# Nanobody design against holo-[acyl-carrier-protein] synthase

The target is holo-[acyl-carrier-protein] synthase from Negativicoccus succinicivorans: MKIYFGNDIVKISRIQKACERHPQFLERVFTAGEIAHAQGRVQMQWASLAGIYAAKEAAVKALTTGFRKGKFTDVEISWSELGQPMLQWHGVYAEQAQSLGIISASVSISHEKEMAIAGVTLLGETNANR

The starting nanobody, numbered sequentially along its chain: QVQLQESGGGLVQAGDSLRLSCAASGRTFSRYTMGWFRQAPGKEREFVAGIKGTDGRAHYADFVKGRFTISRDNVKNTVYLQMNSLKPEDTAVYYCAAFGLEPGGSGSYLVSYWGQGTQVTVSS

Predicted structure:
Amino acid sequence: MKIYFGNDIVKISRIQKACERHPQFLERVFTAGEIAHAQGRVQMQWASLAGIYAAKEAAVKALTTGFRKGKFTDVEISWSELGQPMLQWHGVYAEQAQSLGIISASVSISHEKEMAIAGVTLLGETNANR
Amino acid sequence: QVQLQESGGGLVQAGDSLRLSCAASGRTFSRYTMGWFRQAPGKEREFVAGIKGTDGRAHYADFVKGRFTISRDNVKNTVYLQMNSLKPEDTAVYYCAAFGLEPGGSGSYLVSYWGQGTQVTVSS
């Protein structure tokens, strides 16, 4: 078994300004489910989006790739019935996760004042090797 | 402002198919990310499928992957949900939603527009 880890921290206002300054940023970075989740967090919409953004960055760091030719929406955050963030891979990141033998992911997202942070831990099977 | 109207719900048997439609009014339909959500009795509303306005990419909840297909027609301002191989646990009110940004006093904020829902009932 091998453990992979990534984290990321982002200023919440950076995400808000990116969405305001670039007409399609919101749609290119976030899935419909992620946008719906953030919209439901009324006084915390931008903090929620920034946390999701940090989680996507953390996830691709844990995969040891960063964002390489894949789309931000190819790393998707969803939520369990208990509100726990969960991770889905698509596209080139699904291929990388499979090559590393990733069988489990844990995601944690927090924000305070001006900052959002996320951590991602992945568990890979060593006999998958690719 | 966007108004959404769902149609296509009904009573069907397990294994049947249904196609839901969501007609949108408004000049900005093509800019909005569209989604389908559902709410079963006693449960919270949950994401089913979403489709981007910019490139038409679709995303699906795990429980419906492979059985449902979302699509959009930007000429007709309509979003569809093709539901195949329906199961009793798919019984719910299905809502169409549109998401976007609007300017505000201290910066832009997320908005959502929701339809009134259409009932889907799948009997065994």

Every structure and outcome here is a computed prediction, and none comes from a binding measurement.

## CDR3 and CDR1

With the starting nanobody as the reference, what does S112Y do in CDR3? Computed binding drops sharply. S112 rests against target Q39 and hydrogen-bonds to it, whereas the variant cannot be placed reliably on the target. A tyrosine ring probably needs more room than this spot offers.

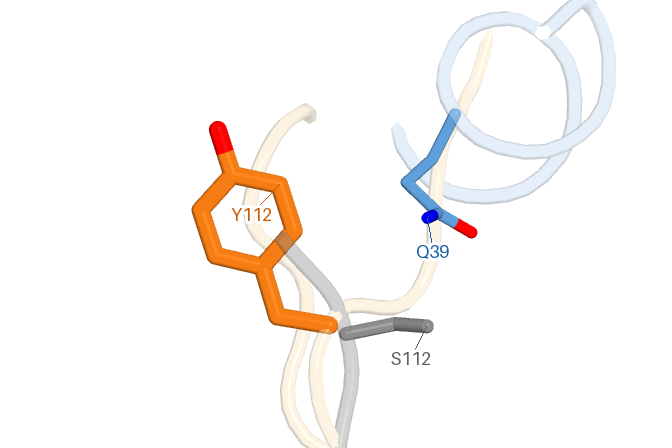
S112Y laid onto the reference pose beside target Q39, with the old side chain gray, the new one orange and target residues blue. These views use one predicted model apiece and draw its polar contacts as dashes; a bond that most other predictions lack is treated as absent in the text.

How about T33Y/I51V/S106R, one change in each CDR? Computed binding goes far down. The nanobody's T33 lies against target A32 and I35, while I51 and S106 only graze target A32 and Q16. Tyrosine might crowd the first site, but the variant has no dependable pose and no single change can be blamed.

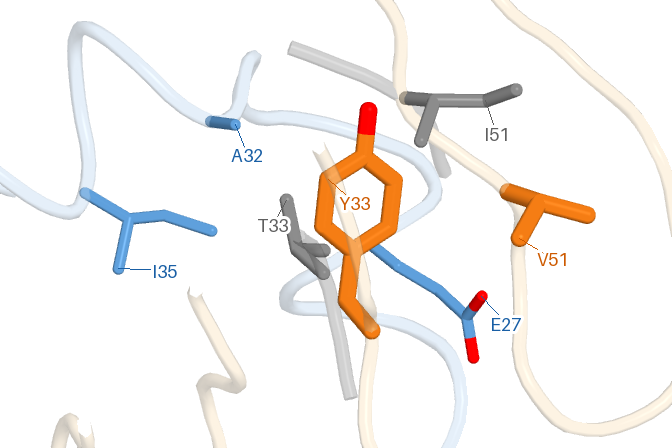
T33Y and I51V with target E27, A32 and I35.

What follows from L101W in CDR3? Computed binding goes down. L101 nestles among target C19, L26 and W46. Tryptophan keeps C19 and L26 but trades W46 for E20. Although the nanobody's S108 gains hydrogen bonds, the larger ring seems a poorer fit for this hydrophobic patch.

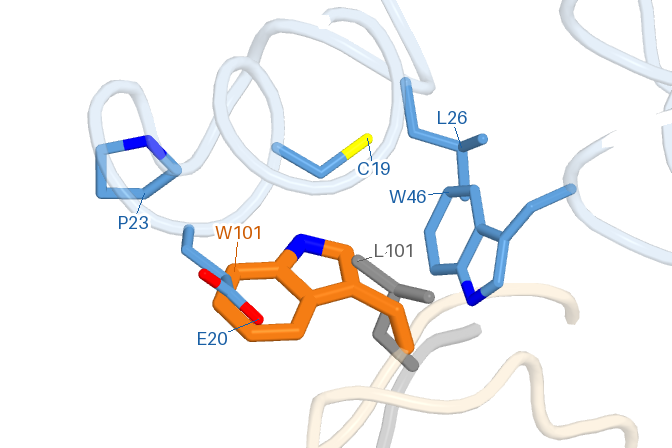
L101W with target C19, E20, P23, L26 and W46.

## CDR2 and the neighboring loops

Where does K52Y/R57F/S108G lead? To a steep fall in computed binding, with no trustworthy pose. In the reference, K52 hydrogen-bonds to the backbone of target E27 and F30, R57 forms a salt bridge with target D74, and the S108 backbone bonds to target E20 and W46. Losing both positive charges or loosening CDR3 with glycine could each contribute.

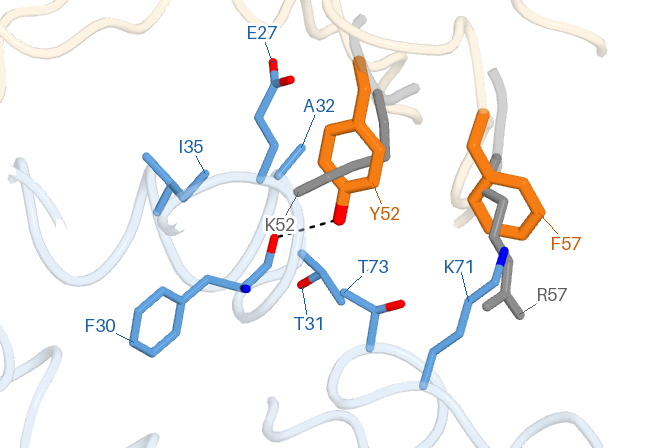
K52Y and R57F with target residues including E27, F30, K71 and T73.

And G53N alone? Computed binding holds about level, so the reference stays. Asparagine keeps glycine's backbone hydrogen bond to target E27 and also leans against that residue. Meanwhile the nanobody's K52 swaps its bonds to the target backbone for one to T73, and L110 loses its bond to target Q45. Gains and losses may cancel.

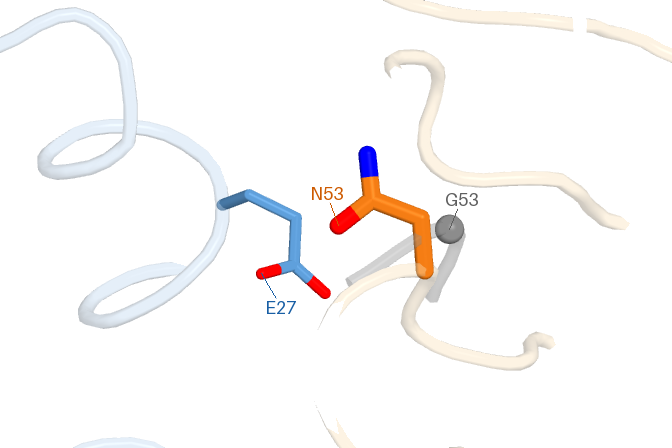
G53N with target E27.

What happens with I51W? Computed binding plunges, and the complex cannot be modelled with confidence. I51 hardly reaches target A32, so its contacts do not explain this. The position usually faces into the nanobody, where tryptophan might distort the base of CDR2.

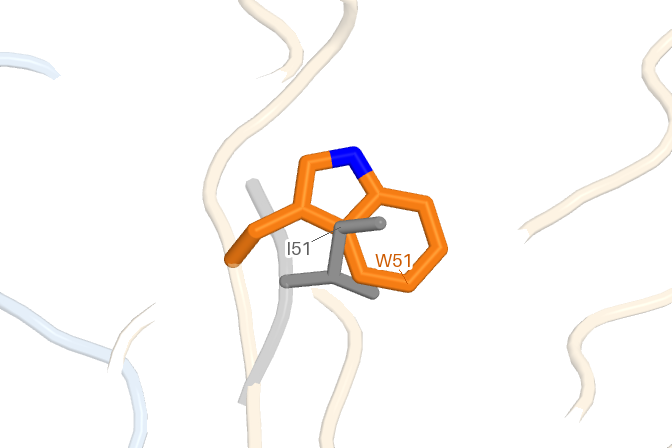
I51W, with no target residue close enough to be drawn.

How does T54Q/D55Y/L101W fare? Computed binding falls a long way, leaving the pose uncertain. In the reference, T54 touches target Q24 and E27, and D55 forms a salt bridge with target K71, which tyrosine cannot do. L101W is already unfavorable alone, so the CDR2 pair plausibly adds to the loss.

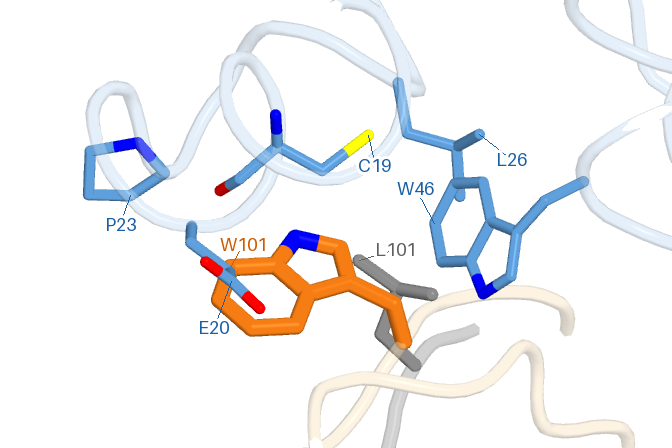
L101W with target C19, E20, P23, L26 and W46.

What comes of Y32D/G107S/S112Y? Again computed binding goes far down, with no settled pose. The nanobody's Y32 merely brushes target E27, and G107 skims target Q16 and E20. S112Y, beside target Q39, causes a large drop by itself, so we learn little about its companions.

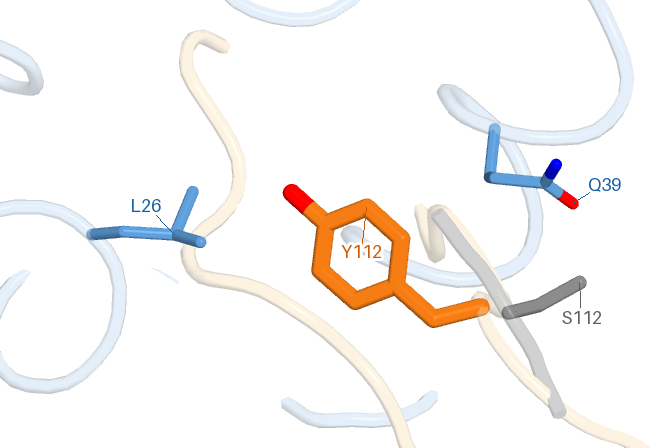
S112Y laid onto the reference pose with target L26 and Q39.

What is the effect of T54S? Computed binding is essentially unchanged, and the change is not kept. Serine preserves the backbone bond to target E27 and adds a side-chain bond, but gives up threonine's packing against target Q24 and E27. This looks like an even trade.

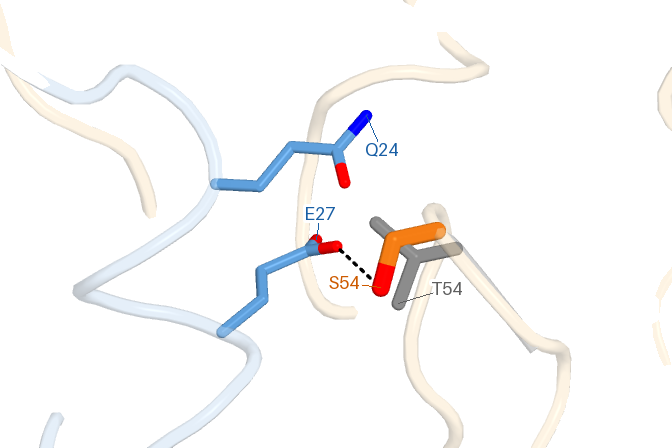
T54S with target Q24 and E27.

What about G50L/K52Q/L110A? Computed binding goes down steeply, and no reliable pose emerges. The nanobody's G50 lies just within reach of target A32, K52 bonds to the target backbone, and L110 fits among target L26, A38, Q39, Q45 and L49. Alanine would leave much of that space empty, though either CDR2 change may also matter.

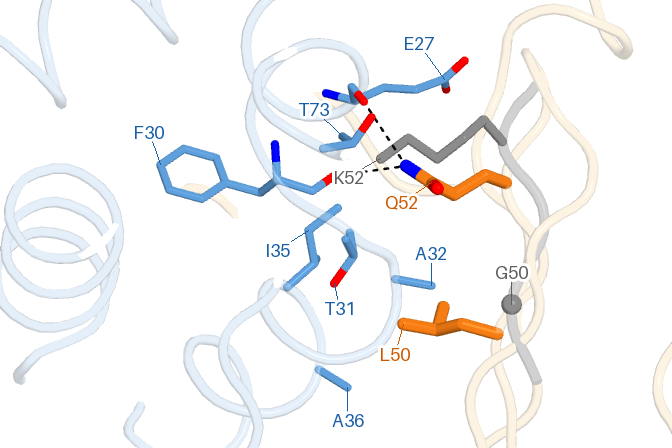
K52Q and G50L with target residues including E27, F30, A32 and I35.

## CDR2 together with CDR3

What does G53S/T54I/S108L bring? Computed binding goes up, and this variant becomes the reference. S53 adds a side-chain hydrogen bond to target E27. I54 retains threonine's contacts and also reaches target R28. L108 still touches target E20 and bonds through its backbone to W46, but loses the bond to E20. Elsewhere, K52 and H59 lose bonds to target F30 and T73, respectively. A fuller grip around E27 may outweigh these losses, but the changes cannot be credited separately.

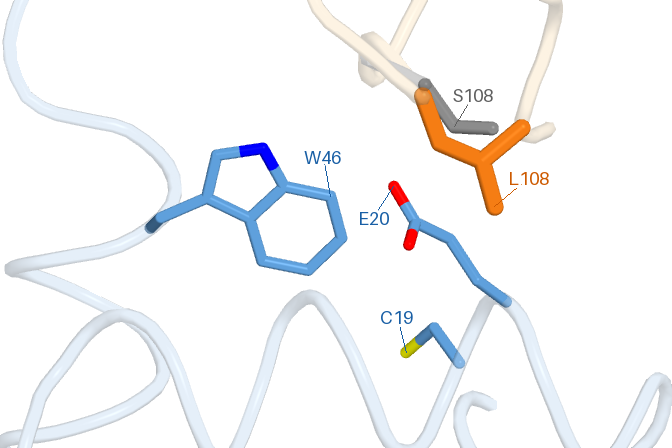
S108L with target C19, E20 and W46.

Starting from there, what does L101A do? Computed binding goes down. Alanine still meets target C19 and W46 but no longer reaches L26, which the nanobody's L110 picks up while losing target I35. Since tryptophan also lowers computed binding here, the patch appears to suit a side chain of leucine's size.

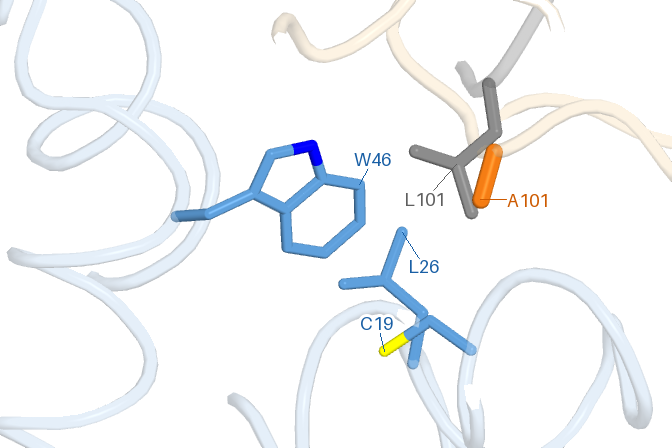
L101A with target C19, L26 and W46.

How does the reference respond to K52H/F99H/Y109L? Computed binding rises, and all three changes carry forward. K52 has by now kept only its contacts with target E27. Histidine, whose ring can both bond and pack, hydrogen-bonds to the backbone of target E27, F30 and A32 and also lies against T31 and A32. H99 keeps phenylalanine's contacts with target I35, A36 and Q39, and position 109 still only grazes target Q45. The contacts point toward H52, though no variant isolates it.

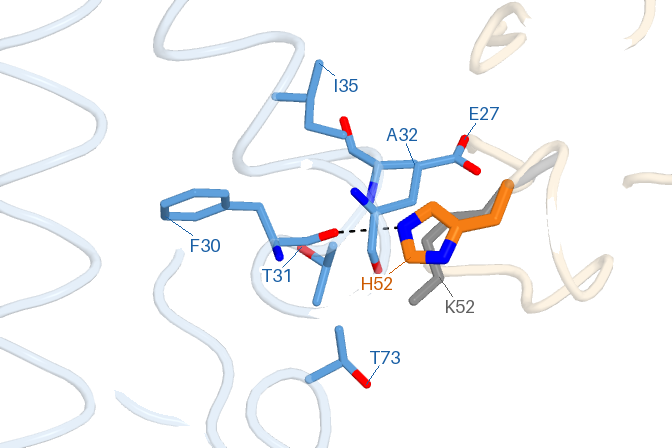
K52H with target E27, F30, T31, A32, I35 and T73.

What happens on making S112A? Computed binding goes up, giving a new reference. In the preceding one, S112 touches target Q39 without its original hydrogen bond, and alanine keeps that touch. Shedding an unused hydroxyl may help, but the contacts show no gain, and H52 even loses its packing against target T31 and A32.

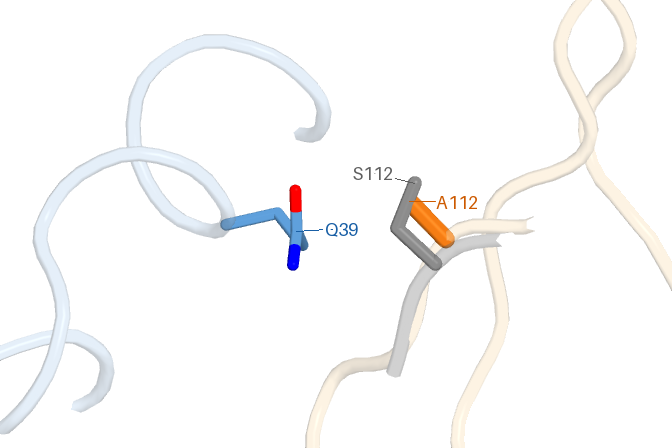
S112A with target Q39.

And R57S/V111E/A112L? Computed binding falls heavily, with no credible pose, so the reference stands. R57 bonds to target T73 and forms a salt bridge with D74, which serine cannot replace. V111 scarcely meets target Q39, while A112 sits against it. The lost salt bridge, the added negative charge or crowding by leucine could be responsible.

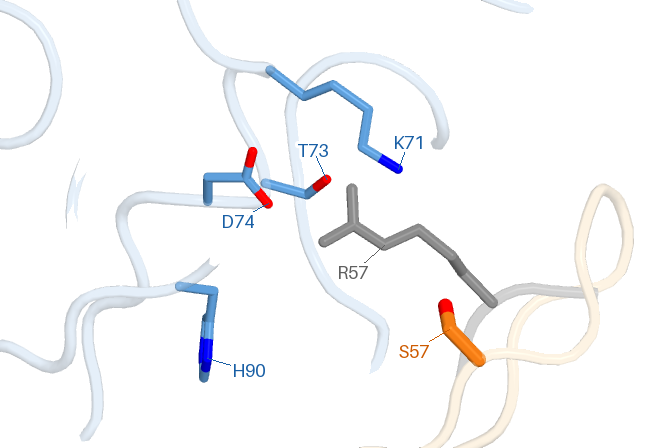
R57S with target K71, T73, D74 and H90.

## The whole interface

The best design carries K52H/G53S/T54I/F99H/S108L/Y109L/S112A. Its interface is confidently modelled, and its computed binding is far above that of the start.

Its sequence is: QVQLQESGGGLVQAGDSLRLSCAASGRTFSRYTMGWFRQAPGKEREFVAGIHSIDGRAHYADFVKGRFTISRDNVKNTVYLQMNSLKPEDTAVYYCAAHGLEPGGSGLLLVAYWGQGTQVTVSS

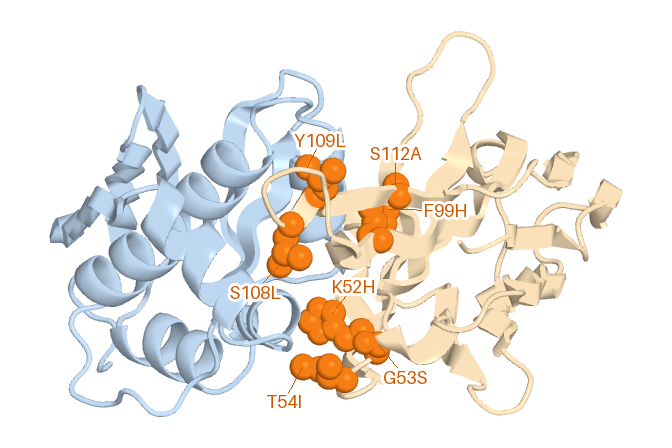
The final complex, with the target pale blue, the nanobody pale orange and side chains that differ from the start as orange spheres.

What does this target want from a binder? The predictions favor a CDR2 that combines hydrogen bonding with packing around target E27: histidine at 52 to reach the target backbone, a small polar residue at 53 and isoleucine at 54, all supported only in combination. R57 supplies a positive charge for target D74, and the framework's F37 and F47 cover target A32, G33 and A36.

In CDR3, the predictions favor leucine at 101 for target C19, L26 and W46, and a small side chain at 112 beside Q39, with alanine ahead of serine. The ring at 99 and L110 cover target I35 and Q39, while L108 meets E20, though none is tested alone.

The clearest things to avoid are tryptophan at 51, tyrosine at 112, and either tryptophan or alanine at 101. Replacing R57 or shrinking L110 also looks risky, but that evidence comes only from variants with several changes.